# Interface swaps in a nanobody against a Gillisia HPt domain

Target, an HPt domain-containing protein from Gillisia: MPELPTLDTIKEISSGDKKFEKRLVSIIKRELPLEIEQYNKDFEADSLKKVADIVHKLNHKINIFGLGEGSRKAVDFENELRSGSSEMKNEFDAILETMSRFLNTL

Starting nanobody, numbered sequentially: QVQLQESGGGLVQAGGSLRLSCTYSGQISNINMMGWFRQAPGKERETVATILISIGLAQYADAVKGRFTISRDNAKDTVYLEMNSLKPEDTAVYYCASIVVEGNRKKIGNWGQGTQVTVSS

Computed backbone of the complex, before any changes:
Amino acid sequence: MPELPTLDTIKEISSGDKKFEKRLVSIIKRELPLEIEQYNKDFEADSLKKVADIVHKLNHKINIFGLGEGSRKAVDFENELRSGSSEMKNEFDAILETMSRFLNTL
Amino acid sequence: QVQLQESGGGLVQAGGSLRLSCTYSGQISNINMMGWFRQAPGKERETVATILISIGLAQYADAVKGRFTISRDNAKDTVYLEMNSLKPEDTAVYYCASIVVEGNRKKIGNWGQGTQVTVSS
């Protein structure tokens, strides 16, 4: 069963403050595409330590969308990258695509 | 487990300033937010400020708005509370806490040991 992103985590973080919620979504809309772009650049440059660093940042957003299994995979991918391997890239890219599609519906 | 270490408390005169620090370590990948809380003698522990670690977006209790600033330095796994225009009412033990969201519920992950802030008239 594919895990689906939701706004539930964002709403819990916001604690009923709709202005805070809107501001948080706005920041994610700005930051996520830039972080994905940096991820792709670092990967193309074969800078796996830099890729691991940006995967760490992306995982914060994976958690914010309530993607618990995706977050566990992101941790595993980050560890793999710091060890010099990238076998989980396709799995991780699928998580990024899922977040991007969800974000576009907001 | 997450370990939290606060510092920066002390005695200060009304109108003064202090900066509290909280360094967190251990299993920090699950932390969504960090917060500062305080407890005065005979009162319940209350939220002072929280910050979303990934974004840096903060929320404040009304009593401290405009006087306190929470911030974070993710490179050092540290959050700060800059306390300005301190009042005797701000006297309390200040606690740092990690905040984890599991599913759609917030919970305190770990508490720090607390640091005393005393504001004299």
């Amino acid at each position: 069963m594919p895990e689906l992103p939701t706004l539930d985590t964002i709403k819990e973080i916001s604690s009923g403050d709709k202005k805070f919620e809107k501001r948080l979504v706005s920041i994610i809309k700005r930051e996520l595409p830039l972080e994905i772009e940096q991820y792709n650049k670092d990967f193309e440059a074969d800078s796996l330590k830099k890729v691991a660093d940006i995967v760490h940042k992306l995982n914060h957003k994976i958690n914010i969308f309530g993607l618990g299994e995706g977050s566990r995979k992101a941790v595993d991918f980050e560890n793999e990258l710091r060890s010099g391997s990238s076998e989980m890239k396709n799995e991780f890219d699928a998580i990024l695509e899922t977040m991007s599609r969800f974000l576009n519906t907001l | 487990q997450v370990q939290l270490q606060e510092s920066g408390g002390g005695l200060v005169q009304a109108g003064g300033s202090l900066r509290l620090s909280c360094t967190y370590s251990g299993q920090i990948s699950n932390i969504n937010m960090m917060g500062w809380f305080r407890q005065a003698p005979g009162k319940e522990r209350e939220t002072v400020a929280t910050i979303l670690i990934s974004i840096g977006l903060a929320q404040y209790a009304d009593a401290v708005k405009g006087r306190f600033t929470i911030s974070r330095d993710n490179a050092k796994d540290t959050v700060y509370l800059e306390m300005n225009s301190l009042k005797p009412e701000d006297t309390a033990v200040y606690y740092c806490a990690s905040i984890v969201v599991e599913g759609n519920r917030k919970k305190i992950g770990n508490w720090g040991q607390g640091t005393q802030v005393t504001v004299s008239s």

None of these binders was made or assayed; all structures and binding effects are predictions.

## 1. Ser54→Thr + Gln59→Tyr + Asn104→Lys

In the starting binder, Ser54 touched target His60, Gln59 touched Phe20 and hydrogen-bonded to the Ser14 backbone, and Asn104 rested against Asp8. The variant was predicted to be strongly deleterious. No reliable pose emerged, and no single swap could be blamed.

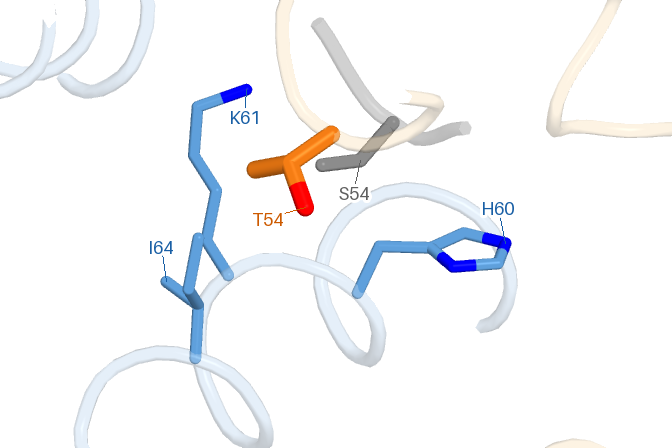
Ser54→Thr, with the old side chain gray, the new one orange, and target His60, Lys61 and Ile64 blue. Here and below, any dashes link polar atoms that lie close in one sampled model; the description keeps to bonds found in a majority of the models.

## 2. Ser54→Leu

Binder Ser54, in CDR2 against target His60, was swapped alone. Predicted affinity decreased. Leucine reached target Ile28, His60, Lys61 and Ile64, but binder Leu57 lost Leu24 and Gln59 lost Phe20, so the added bulk may have displaced the loop.

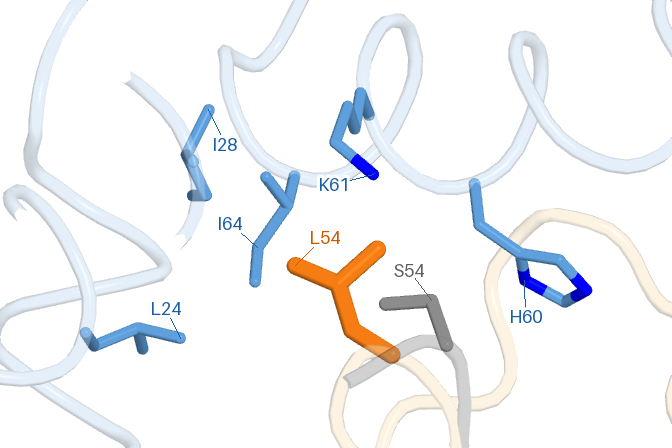
Ser54→Leu with target Leu24, Ile28, His60, Lys61 and Ile64.

## 3. Ile55→Gly + Lys106→Phe

Binder Ile55 lay against target Leu24 and Ile27, while Lys106 in CDR3 hydrogen-bonded to Ser15 and, through its backbone, Glu12. A large predicted loss followed. The complex could not be modelled with confidence; removing isoleucine's hydrophobic side chain was one plausible cause.

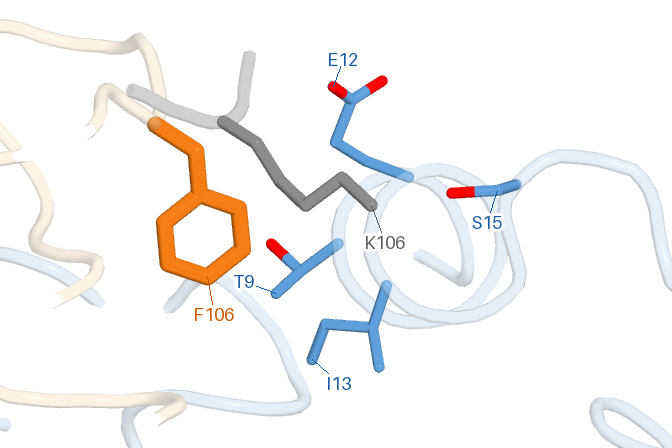
Lys106→Phe overlaid on the starting pose, with target Thr9, Glu12, Ile13 and Ser15.

## 4. Leu52→His

Leu52 in CDR2 contacted target Ile13 and Leu24. With histidine there, the nanobody was predicted to bind far more weakly. Its placement was uncertain, probably because a polar ring suited these aliphatic neighbours poorly.

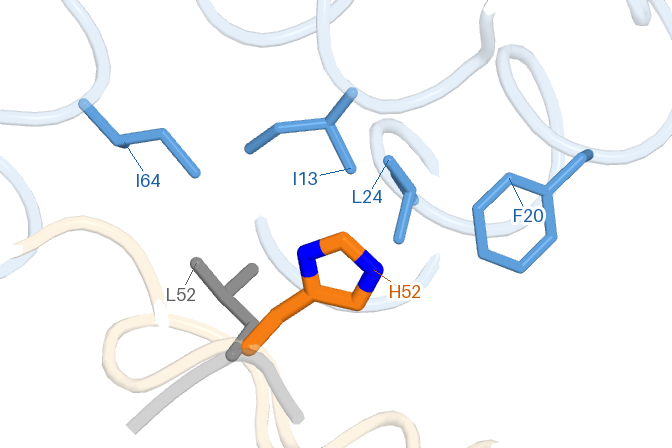
Leu52→His with target Ile13, Phe20, Leu24 and Ile64.

## 5. Ser54→Asp + Val101→Glu

Acidic residues replaced binder Ser54, beside target His60, and Val101, beside Thr9. Predicted affinity fell sharply. No dependable pose was found. Burying a charge at position 101 may have been costly, although that swap was not isolated.

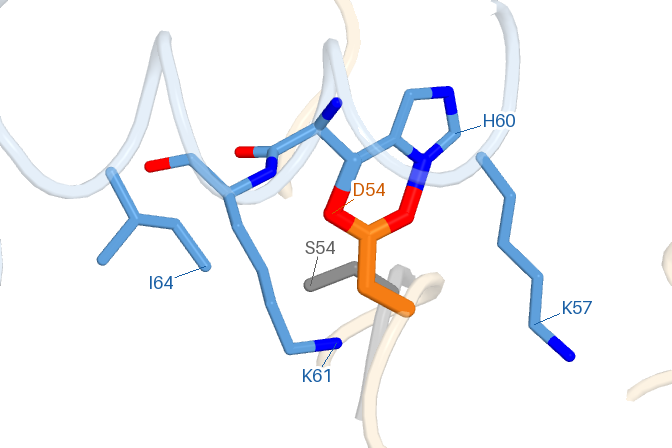
Ser54→Asp with target Lys57, His60, Lys61 and Ile64.

## 6. Leu52→Trp

Tryptophan replaced the binder leucine that touched target Ile13 and Leu24. The swap was predicted to be highly deleterious, leaving no convincing pose. Together with the histidine variant, this suggested a site fitted to leucine's shape as well as its hydrophobicity.

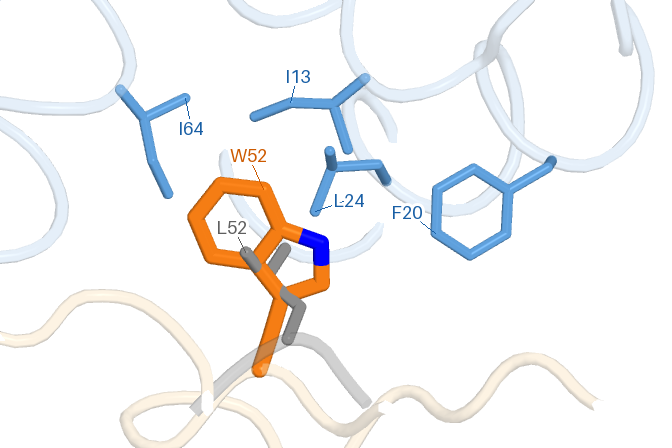
Leu52→Trp with target Ile13, Phe20, Leu24 and Ile64.

## 7. Ser54→Lys + Leu57→Phe + Arg105→Tyr

Binder Ser54 met target His60, Leu57 sat among Phe20, Arg23, Leu24 and Ile27, and Arg105 grazed Glu12. The result was a large predicted loss, and the starting design remained the current lead. The binding geometry was unresolved, though Lys54 might have repelled nearby target lysines.

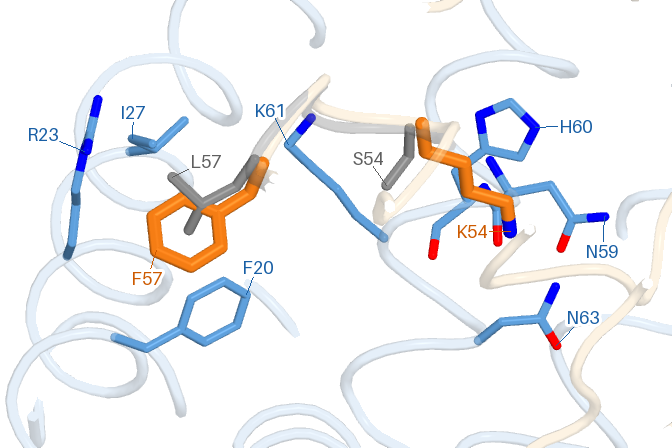
Leu57→Phe + Ser54→Lys overlaid on the starting pose, near target Phe20, Arg23, Ile27, His60 and Lys61.

## 8. Val101→Ile

Val101 in CDR3 touched target Thr9. This variant was predicted to bind more tightly and became the current lead. Isoleucine kept Thr9 and reached Ile13, while binder Arg105 gained a salt bridge to Glu12. The extra carbon probably filled spare hydrophobic space.

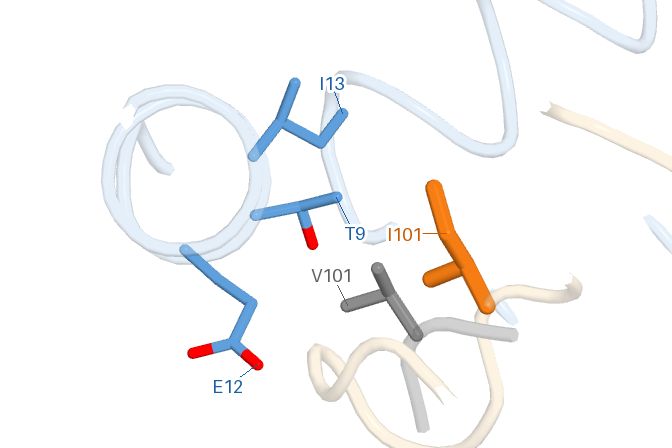
Val101→Ile with target Thr9, Glu12 and Ile13.

## 9. Leu57→Asp + Asn104→Leu

In the current lead, Leu57 contacted target Phe20, Arg23, Leu24 and Ile27, and Asn104 hydrogen-bonded to Thr9. Predicted affinity decreased steeply, and no trustworthy pose remained. Either a carboxylate on that largely nonpolar patch or the removal of asparagine's amide could have contributed.

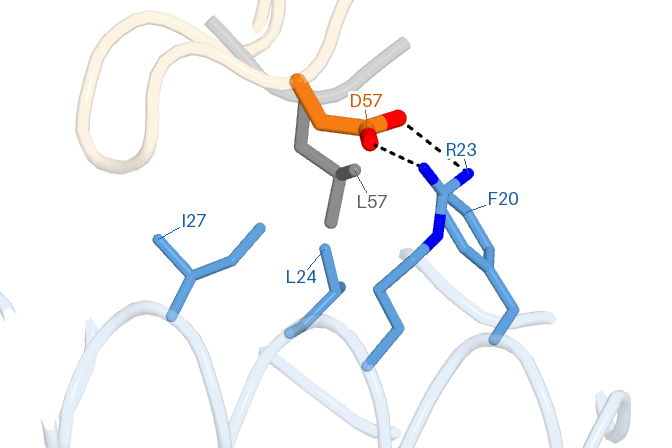
Leu57→Asp with target Phe20, Arg23, Leu24 and Ile27.

## 10. Leu57→Ile + Lys106→Gln

Binder Leu57 occupied that same patch, while Lys106 touched target Glu12 and Ile13 and hydrogen-bonded to Glu12 and Ser15. The pair was predicted to be deleterious. Ile57 kept leucine's partners, and Gln106 and binder Gln59 gained hydrogen bonds to the target backbone. Losing the Ser15 bond and Arg105's salt bridge to Glu12 may have outweighed these additions.

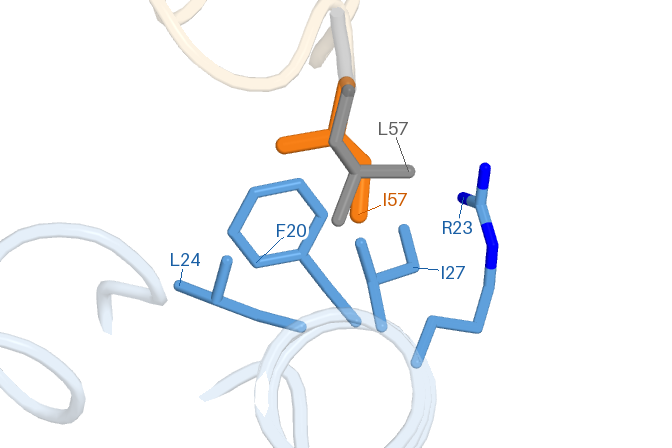
Leu57→Ile with target Phe20, Arg23, Leu24 and Ile27.

## 11. Leu52→Gln + Leu57→Trp

These CDR2 leucines together covered target Ile13, Phe20, Arg23, Leu24 and Ile27. Much weaker binding was predicted for the variant, which could not be placed reliably. Polarity at 52, bulk at 57, or both probably disrupted the hydrophobic fit.

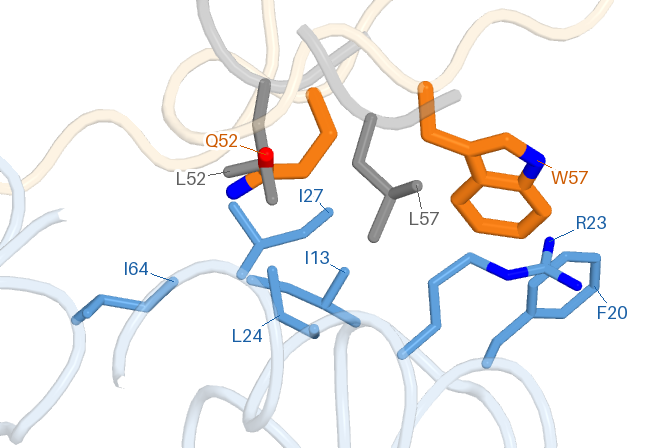
Leu52→Gln + Leu57→Trp near target Ile13, Phe20, Arg23, Leu24 and Ile27.

## 12. Leu57→Val

Binder Leu57, against target Phe20, Arg23, Leu24 and Ile27, was shortened to valine. This brought a predicted loss. Valine retained Phe20 and Ile27 but missed Arg23 and Leu24, suggesting that leucine's reach mattered.

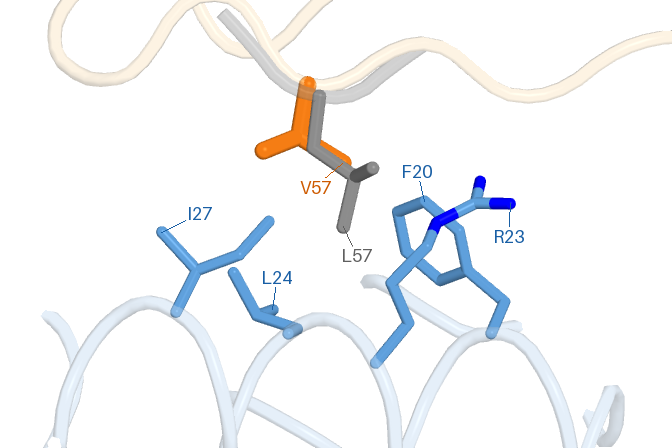
Leu57→Val with target Phe20, Arg23, Leu24 and Ile27.

## 13. Ile28→Thr + Ile31→Val + Ser54→Asp

In CDR1, Ile28 had no persistent target contact and Ile31 grazed His60, which binder Ser54 also touched. The combination was predicted to be beneficial and joined Ile101 in the current lead.

Asp54 kept His60 and formed salt bridges with target Lys57 and Lys61, despite lying near acidic Glu31 and Glu35. Thr28 and Val31 only brushed His56 and His60, respectively, while binder Asn32 gained contact with Asn63. The salt bridges were a plausible explanation, though no swap was isolated. In hindsight, Glu101 looked the likelier problem in variant 5.

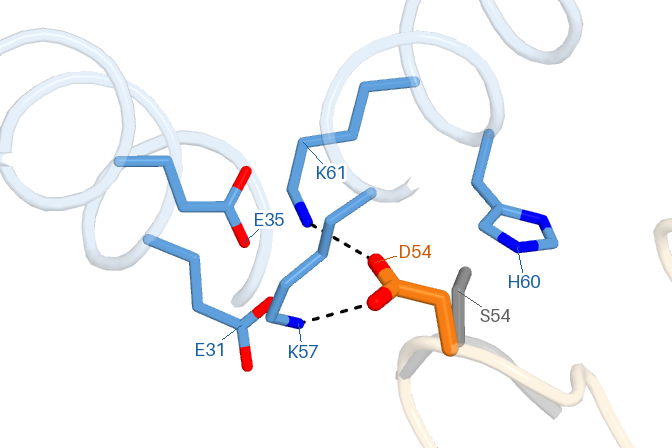
Ser54→Asp with target Glu31, Glu35, Lys57, His60 and Lys61.

## 14. Ser29→Gln + Lys106→Leu

Ser29 in CDR1 lightly touched target His56, Asn59 and Val75; binder Lys106 lay against Glu12 and hydrogen-bonded to it through its own backbone. Predicted affinity increased, and both swaps entered the current lead.

Gln29 packed against His56, Val75 and Glu78, hydrogen-bonding to Glu78 and Asn79 and, by its backbone, to Asn59. Leu106 rested on Glu12 and Ile13. Binder Asn32 gained hydrogen bonds to Asn63 and the His60 backbone, Ile101 traded Ile13 for Asn63, and binder Gln59 lost its Ser14 bond. Glutamine's longer polar reach and leucine's nonpolar surface could each have helped.

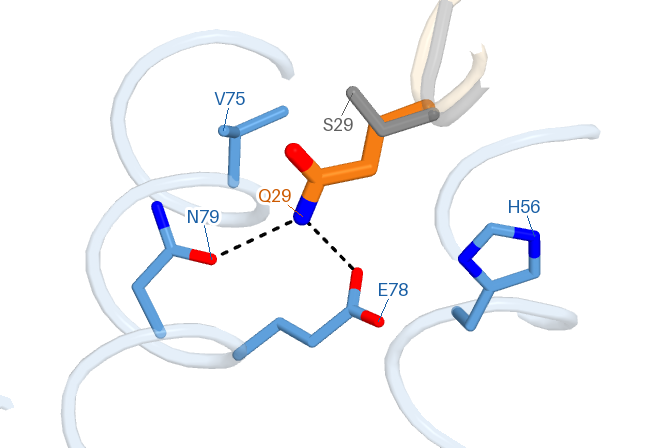
Ser29→Gln with target His56, Val75, Glu78 and Asn79.

## 15. Leu52→Pro + Leu57→Trp + Arg105→His

Binder Leu52 and Leu57 covered the hydrophobic patch around target Leu24, and Arg105 formed a salt bridge with Glu12. The predicted loss was large. No credible pose was available to explain it, but proline may have distorted CDR2, tryptophan crowded the patch, or histidine broken the ion pair.

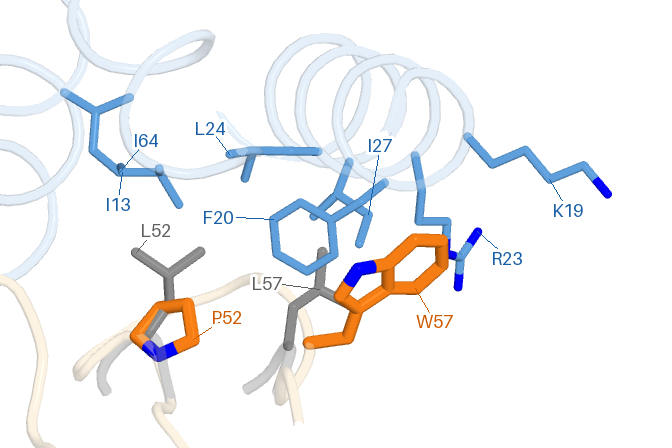
Leu52→Pro + Leu57→Trp overlaid on the current lead's pose, near target Ile13, Phe20, Arg23, Leu24 and Ile27.

## 16. Val31→His + Asn32→Tyr + Arg105→Thr

Binder Val31 grazed target His60, Asn32 hydrogen-bonded to Asn63 and the His60 backbone, and Arg105 paired with Glu12. The variant was predicted to bind more weakly.

His31 found no stable partner, and Thr105 only skimmed Glu12. Tyr32 hydrogen-bonded to target Asn59 and touched His60 and Asn63, but binder Gln29 lost its Asn59 bond and Ile53 lost His60. The disturbed polar network or the missing salt bridge may have been responsible.

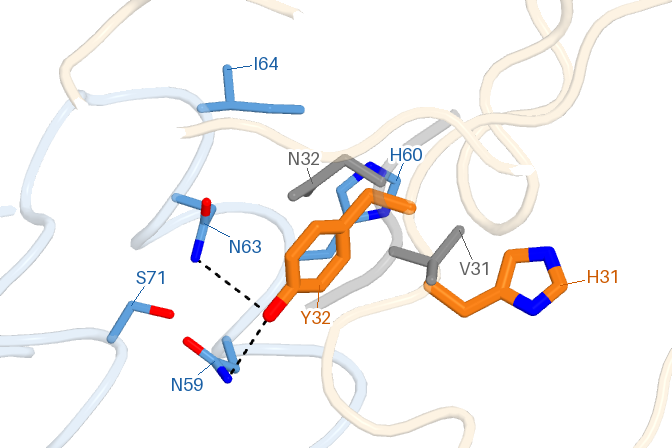
Val31→His + Asn32→Tyr with target Asn59, His60, Asn63, Ile64 and Ser71.

## Final design and what the predictions favored

Variant 14 was the best overall, carrying Ile28→Thr + Ser29→Gln + Ile31→Val + Ser54→Asp + Val101→Ile + Lys106→Leu. Its interface was modelled confidently, with a large predicted gain over the start.

Final sequence: QVQLQESGGGLVQAGGSLRLSCTYSGQTQNVNMMGWFRQAPGKERETVATILIDIGLAQYADAVKGRFTISRDNAKDTVYLEMNSLKPEDTAVYYCASIVIEGNRLKIGNWGQGTQVTVSS

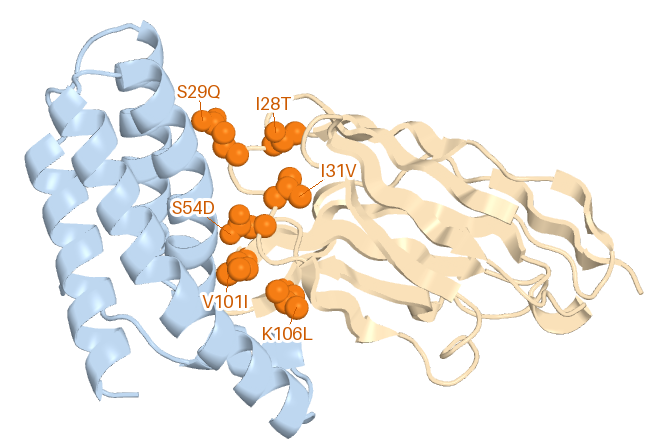
The final complex, with the target pale blue, the binder pale orange and the swapped side chains as orange spheres.

The predictions favored an aliphatic core of binder Leu52, Ile55 and Leu57 against target Ile13, Phe20, Leu24 and Ile27. In CDR3, isoleucine at 101, beside target Thr9, was the only predicted gain traced to a single swap.

Around that core, they favored matched side chains, although this evidence came from combined swaps: aspartate at 54 facing target Lys57 and Lys61, glutamine at 29 reaching Glu78 and Asn79, asparagine at 32 bonding to His60 and Asn63, arginine at 105 pairing with Glu12, and leucine at 106 against Ile13.

They disfavored polar or bulky rings at binder position 52, a shorter side chain at 57 and leucine at 54. Less certainly, they also disfavored glycine at 55 and acids at 57 or 101. Added contacts alone did not ensure a predicted gain, particularly when established ones were lost.